Engineer: The target is a PIN domain-containing protein from Cyclobacteriaceae: MALKVFFDANVLLDFFLDRSEQSNELTRIFQWVDEGKISGYWSISVIQICSYYICKAKGVAIGKELLELMLEKFALISGDRHTVTVALKSSQSDIEDAIHYFMALENGIDIILTSDQDFQKLSSNSLRILSVKELETFCSAHF

The starting design is a 94-residue minibinder: SAMEKLLREIVRKQFDEVQAERKAAGLPVAETDAERDEVFERTYNMVLNLLAPPGAKDPVAGVSVAKVKKDLEKVVFLARLGINFFTEKVKAAN

Computed backbone of the complex, before any changes:
Amino acid sequence: MALKVFFDANVLLDFFLDRSEQSNELTRIFQWVDEGKISGYWSISVIQICSYYICKAKGVAIGKELLELMLEKFALISGDRHTVTVALKSSQSDIEDAIHYFMALENGIDIILTSDQDFQKLSSNSLRILSVKELETFCSAHF
Amino acid sequence: SAMEKLLREIVRKQFDEVQAERKAAGLPVAETDAERDEVFERTYNMVLNLLAPPGAKDPVAGVSVAKVKKDLEKVVFLARLGINFFTEKVKAAN
């Protein structure tokens, strides 16, 4: 069974806009997505953030091609009224992170991949929230 | 330039390998010179632009031989991704 990973926008932007010192680790993670060892997930909000920054940096033509390519490689998940309701009832002050957390949980996501250290603090036995290096290390040991 | 020559060599190698893999898997391949040239050039352009710094006026000036060599695994991955994607697009248009 493929490992189900939700990718936050900043991880995708770090890879496609070459914004990270962890380029090798990111490349290996994307190779595992292409090989089917990782099942990659994103959401409309992630697509919206990515489209803005990629198109601004590289132009609309390149941005559209890349987003179309990503739609073939990544599956979409969404939340609903229940997602927002449980996020608002949680003790988390960062509502965006809470919504993403419960959306991922409701969709059977195994891991959230993020560079946001505050978001990583929400990590739990039910849904792990890992950095790029942590995911690469975990997958290298288990694939 | 030396960078452009190197990057085109990498993309060409990946193009040949991916087309052979697609053929072996029964997937559509770039069959005509026009199709092959379009797939190759669109892939090369995408990879070059993704390697260039964000907002670069001239992507060629923003990418060095050292950068291509340092990020070789990423370059190979992006080339293969592009070749598969553009082969699908070009064949769907025909």

How does it sit?

Analyst: Its third helix runs across the target's F15, F30 and L69, with lysines pairing with target D18 and E68. Helix 2 and the following loop meet target A57, K58, I62 and E65. All structures and binding effects here are computed, not measured. Each mutant is built on, and compared with, the best design so far, the incumbent.

Engineer: Take L50->E/F85->A. L50 in helix 2 grazes target F16, K58 and L66, while F85 in helix 3 rests on target E68, L69 and E72. Does this undermine what the incumbent does well?

Analyst: Yes, predicted binding falls sharply. The pose shifts: E50 meets target K58 and L66, A85 keeps only target E72, and binder R42 loses its salt bridge. Lost aromatic packing and a new charge against leucine may both contribute.

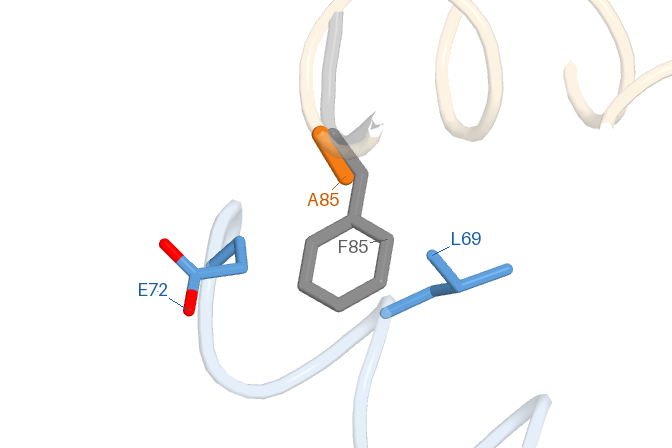
F85->A near target L69 and E72, with the old binder laid onto the new pose, the old side chain gray, the new orange and target residues blue. The close-ups each come from a single predicted structure, whose polar contacts are dashed; the text counts only contacts that most of the models share.

Engineer: L50->H/F85->R/F86->R changes the same two residues plus F86, which lies against target E65. Gain, loss or no change?

Analyst: A large predicted loss. No reliable pose emerges, so the new contacts are unknown. Despite its glutamates, this target helix may prefer nonpolar partners here.

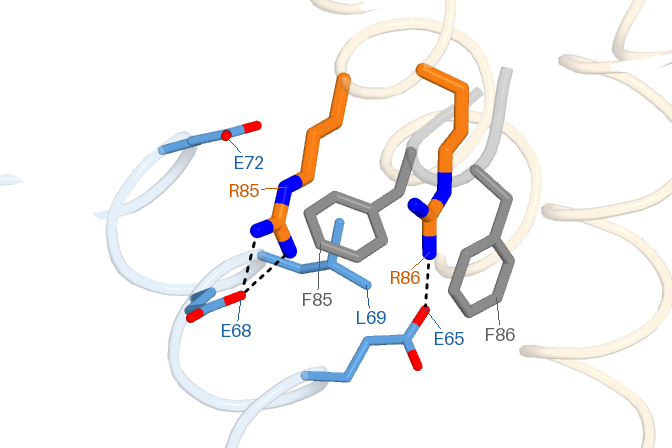
F85->R/F86->R with target E65, E68, L69 and E72.

Engineer: In helix 3, D71 sits near the like-charged target D18, and E73 brushes target T27, R28 and Q31. Will D71->T/E73->N let the binder engage more strongly?

Analyst: No, far less strongly, as modelled. T71 has no stable contact, while N73 touches target T27 and hydrogen-bonds to Q31. Removing a repulsion and adding a hydrogen bond both look helpful, so the contacts don't explain this.

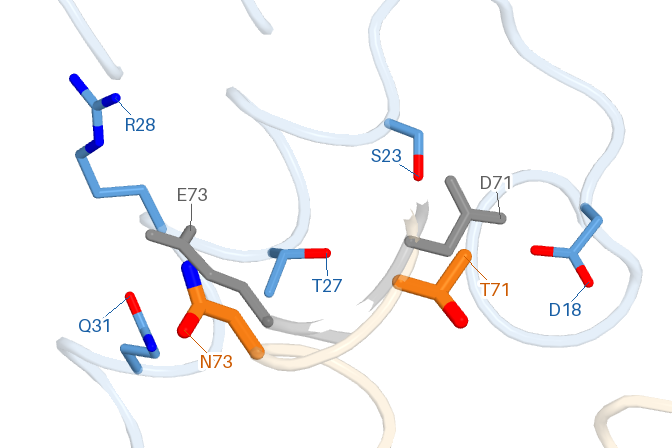
D71->T/E73->N with target D18, T27, R28 and Q31.

Engineer: N49 in helix 2 and A52 in the loop make backbone hydrogen bonds to target K58, and N49 also leans on target I62. Does N49->Y/A52->R weaken or strengthen binding?

Analyst: It greatly weakens predicted binding. Those contacts survive, but binder G55 loses its backbone hydrogen bond with target A57. The bulkier side chains may disturb how the loop sits.

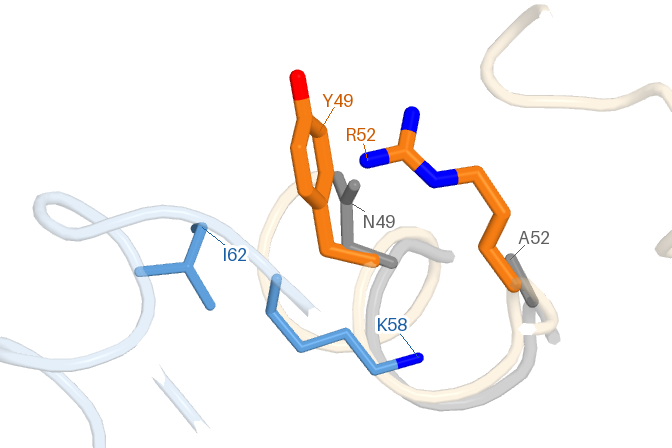
N49->Y/A52->R beside target K58 and I62.

Engineer: N49->W/F77->H changes that asparagine again, along with F77 in helix 3, which covers target F15, F30, Q31 and D34. Does it make a weaker binder?

Analyst: Yes, it is predicted to be weaker. W49 keeps the asparagine's contacts, while H77 loses target F15. The smaller, more polar ring may cover that patch less well, though either mutation could be responsible.

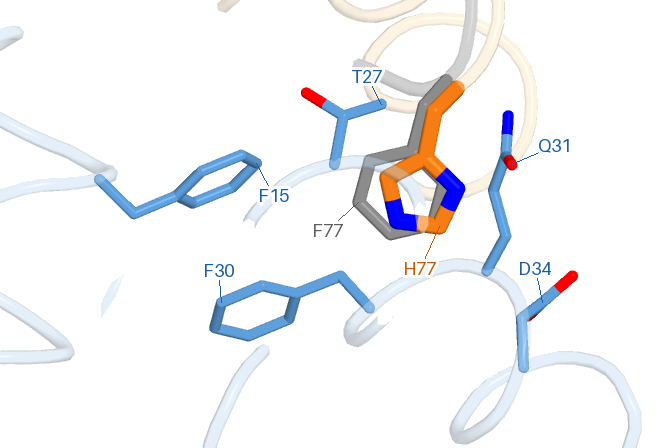
F77->H among target F15, F30, Q31 and D34.

Engineer: R42 in helix 2 forms a salt bridge with target E65, the residue binder F86 rests on. Does R42->L/F86->L undermine the incumbent?

Analyst: Yes, severely, in the prediction. Neither leucine holds a target contact. Binder L50 and P54 gain contacts, but N49 and G55 lose backbone hydrogen bonds. Releasing target E65 probably unsettles the neighbouring interface.

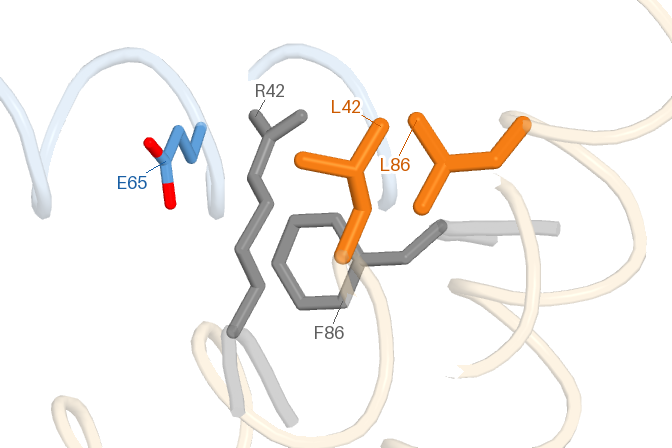
R42->L/F86->L around target E65.

Engineer: K70->V/F77->E/L81->A lies wholly in helix 3. K70 has no lasting contact, F77 covers the target's F15 and F30 patch, and L81 meets target L69 and K73. Gain, loss or no change?

Analyst: A large computed loss, with no dependable pose. Placing a carboxylate near the target's phenylalanines and D34 while trimming a leucine plausibly costs too much packing.

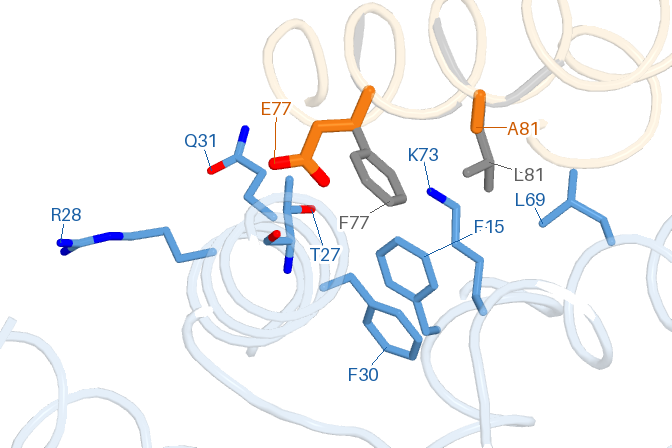
F77->E/L81->A laid onto the earlier design's pose, near target F15, F30, L69 and K73.

Engineer: F77->T/L81->Q replaces the same two packing residues. Will it let the binder engage more strongly?

Analyst: No, predicted binding is about as strong, and the starting design stays the incumbent. T77 hydrogen-bonds to target Q31, and Q81 to target D34. These bonds may offset the lost packing, so an aromatic ring at binder position 77 appears replaceable in this combination.

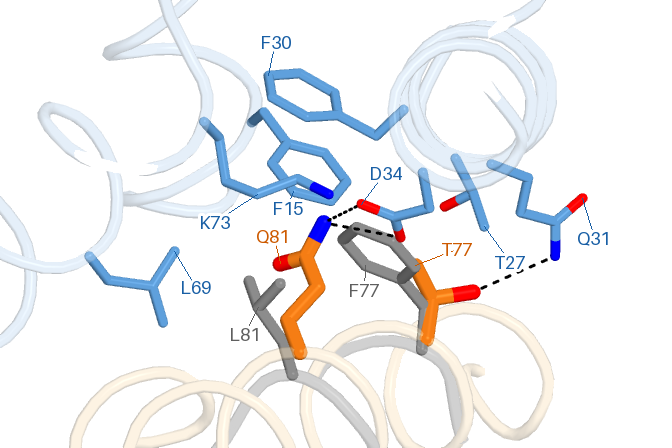
F77->T/L81->Q with target F15, Q31, D34 and L69.

Engineer: D33 in helix 2 has no regular target partner, P54 in the loop skims target L17, A57 and K58, and D71 faces target D18. Does D33->G/P54->D/D71->K weaken or strengthen binding?

Analyst: It strengthens predicted binding, and all three mutations enter the incumbent. D54 forms salt bridges with target R19 and K58 and rests on A57. K71 turns the repulsion with target D18 into a salt bridge. Better charge matching is the likely reason, although no mutation is tested alone.

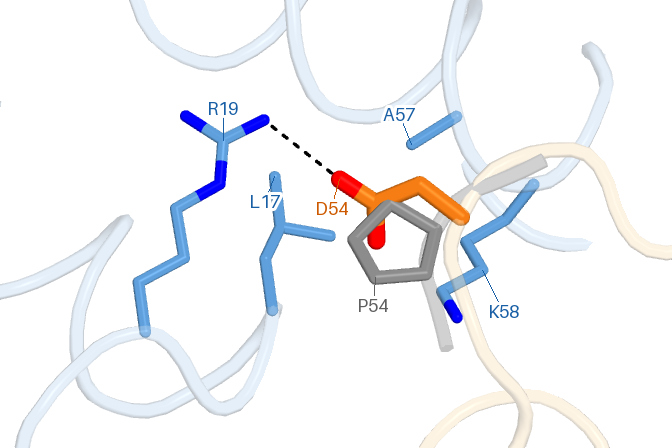
P54->D beside target L17, R19, A57 and K58.

Engineer: On that new incumbent, N49->H/F86->V alters the residues touching target K58, I62 and E65. Is the binder weaker for it?

Analyst: Yes, weaker as modelled. H49 keeps the old contacts, but V86 hardly reaches target E65, and binder D54 loses its bridge to target R19. Valine may be too short to stand in for phenylalanine.

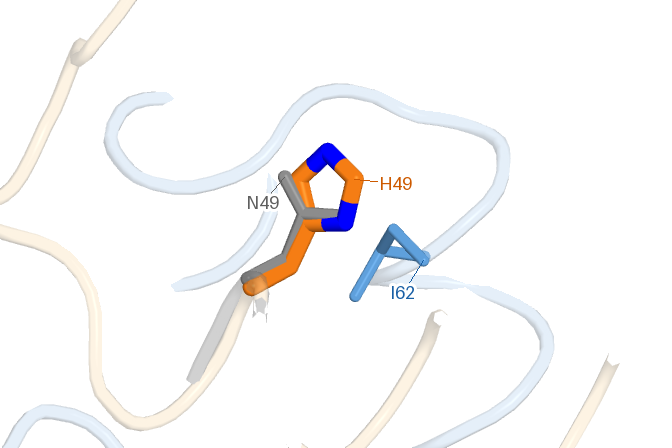
N49->H next to target I62.

Engineer: K67 in helix 3 pairs with target D18, and F77 still covers target F15, F30, Q31 and D34. Does K67->L/F77->H undermine that arrangement?

Analyst: Yes, expected binding is much poorer. L67 finds no stable partner, and H77 retains only target F30 and Q31. The missing salt bridge and reduced packing probably add up.

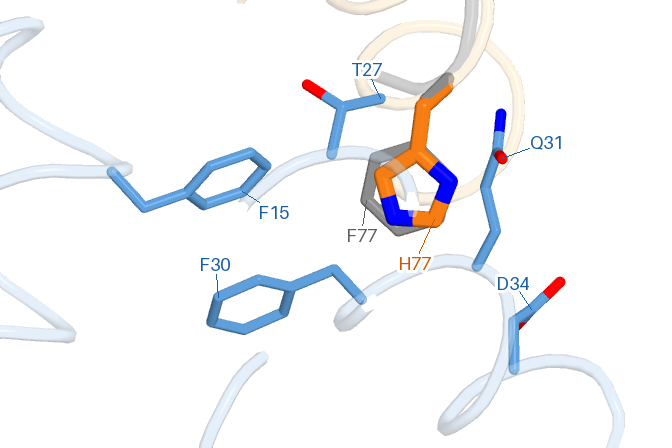
F77->H with target F15, T27, F30, Q31 and D34.

Engineer: P53 in the loop just brushes target K58, and K89 in helix 3 pairs with target E68. Gain, loss or no change from P53->K/K89->R?

Analyst: A predicted loss. K53 still only brushes target K58 and R89 keeps the salt bridge, so the contacts offer no explanation. One possibility is that proline's rigidity helps shape the loop.

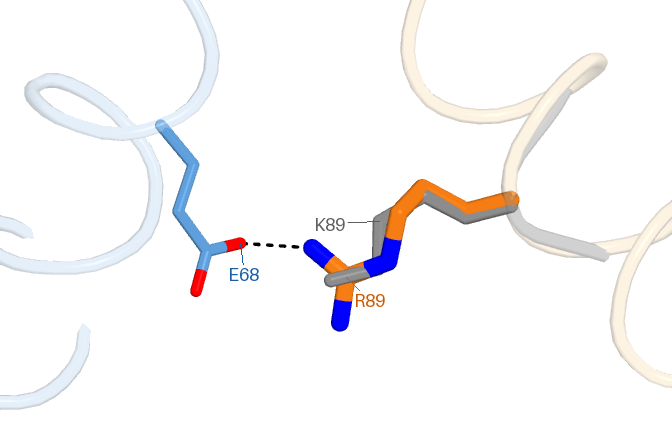
K89->R beside target E68.

Engineer: In the incumbent, E73 touches target T27 and hydrogen-bonds to Q31, F77 covers its usual patch, and F85 lies on target E68 and L69. Will E73->R/F77->N/F85->W make the binder engage more strongly?

Analyst: No, much less strongly, by prediction. R73 approaches the like-charged target R28. N77 bonds to the backbone of target T27 but gives up F15, Q31 and D34, and binder K67 loses its salt bridge. These costs seem to outweigh W85 reaching target E72 and binder R80 pairing with target D34.

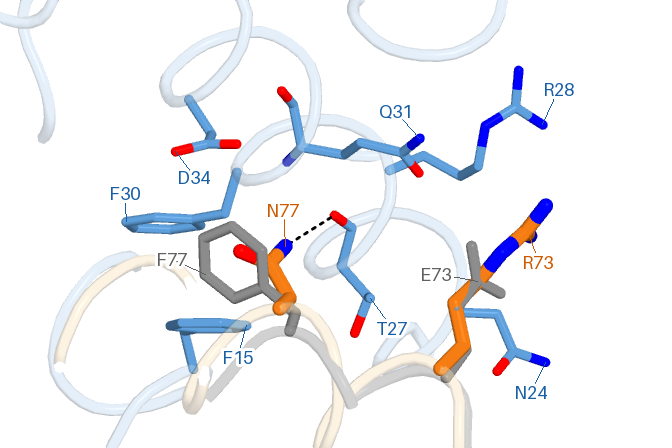
E73->R/F77->N among target F15, T27, R28, F30 and Q31.

Engineer: E73->Q/G82->F changes the same glutamate, against target T27 and Q31, and a helix 3 glycine with no persistent contact. Does binding weaken or strengthen?

Analyst: It is predicted to strengthen greatly, and both mutations carry forward. F82 settles on target L69, while Q73 keeps only target T27. Binder M46, F77 and K89 gain contacts, though D54 loses its bridge to target K58. Phenylalanine plausibly adds nonpolar packing and steadies the helix, but its share can't be separated from glutamine's.

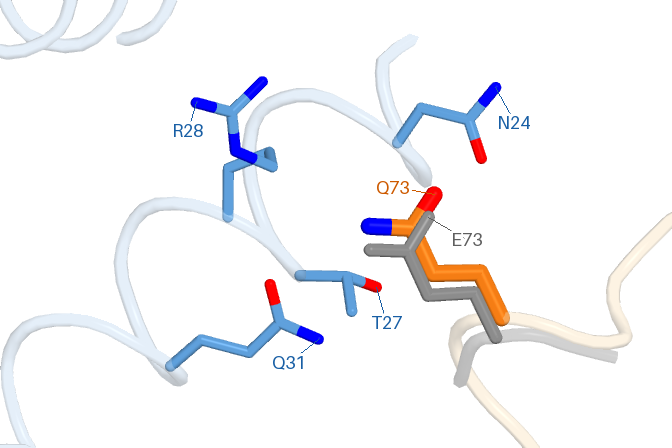
E73->Q with target N24, T27, R28 and Q31.

Engineer: L81 now rests on target L69, and K89 bridges target E65 and E68. Does L81->K/K89->Y make this a weaker binder?

Analyst: Yes, far weaker in the prediction. K81 keeps target L69 and pairs with D34, but Y89 holds no contact. The new salt bridge apparently fails to make up for those lost.

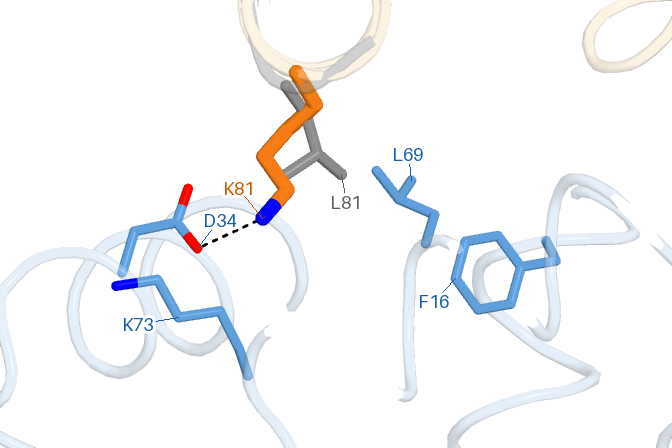
L81->K near target F16, D34, L69 and K73.

Engineer: L51 in helix 2 grazes target D18, K67 pairs with that aspartate, and L78 in helix 3 nestles against target F15 and F16. Does L51->T/K67->G/L78->G undermine the incumbent?

Analyst: Yes, computed binding drops steeply. T51 still grazes target D18, and neither glycine maintains a contact. Besides removing a salt bridge and nonpolar packing, two glycines may loosen the helix.

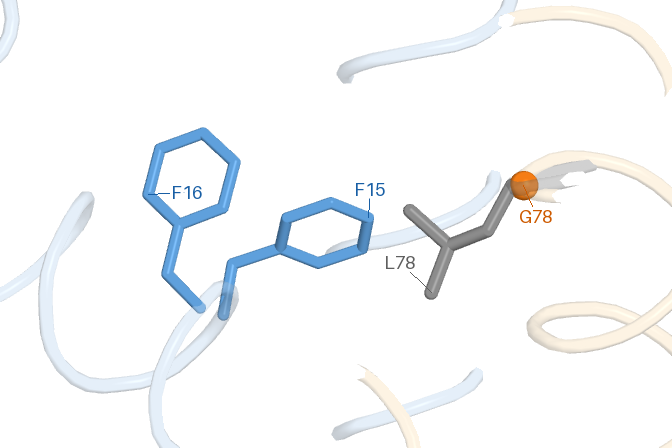
L78->G opposite target F15 and F16.

Engineer: L50 lightly touches target F16, L17, D18, K58 and L66. F77 now covers target T27 as well as its earlier patch, and K89 holds target E65 and E68. Gain, loss or no change from L50->F/F77->K/K89->E?

Analyst: A large predicted loss, without a trustworthy pose. In the incumbent's pose, E89 would face two target glutamates and K77 would bring charge to an aromatic patch, either of which could hurt.

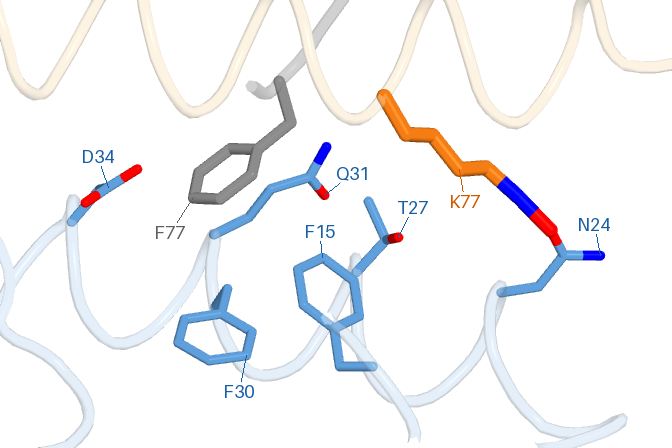
F77->K with target F15, T27, F30, Q31 and D34.

Engineer: Which design comes out best overall?

Analyst: The one carrying D33->G/P54->D/D71->K/E73->Q/G82->F, predicted to bind far better than the start, with a confidently modelled interface: SAMEKLLREIVRKQFDEVQAERKAAGLPVAETGAERDEVFERTYNMVLNLLAPDGAKDPVAGVSVAKVKKKLQKVVFLARLFINFFTEKVKAAN

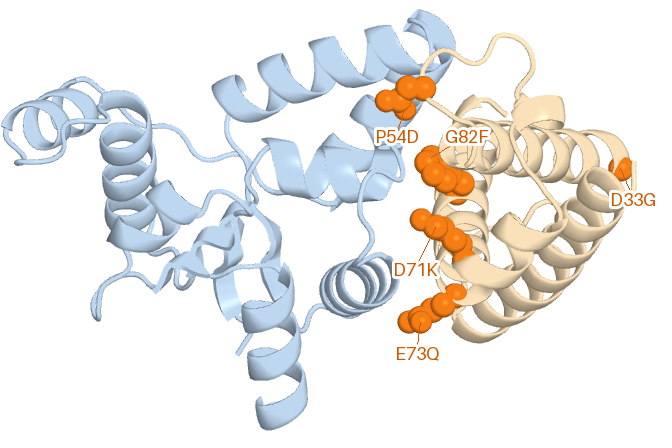
The final complex, with the target pale blue, the binder pale orange and side chains that differ from the start as orange spheres.

Engineer: So what does this target want from a binder?

Analyst: The predictions favor a nonpolar face on helix 3 bordered by matching charges, though the mutations come in groups, so individual roles are inferred. Binder F77 and L78 cover target F15, F16 and F30, while L81, F82 and F85 gather around target L69 and F86 lies on target E65. Polar residues at binder positions 77 and 81 break even only as the hydrogen-bonding threonine and glutamine pair.

Around that face, they favor lysines at 67, 71 and 74 for target D18, positive side chains at 42 and 89 for target E65 and E68, aspartate at 54 near target R19, and neutral glutamine at 73 against target T27. Binder N49, A52 and G55 supply backbone hydrogen bonds to target K58 and A57.

They disfavor mutants that put rings at 49, charges at 77, smaller side chains at 78, 85 or 86, or glycines in helix 3, as well as those that give up the salt bridges at 42, 67 or 89.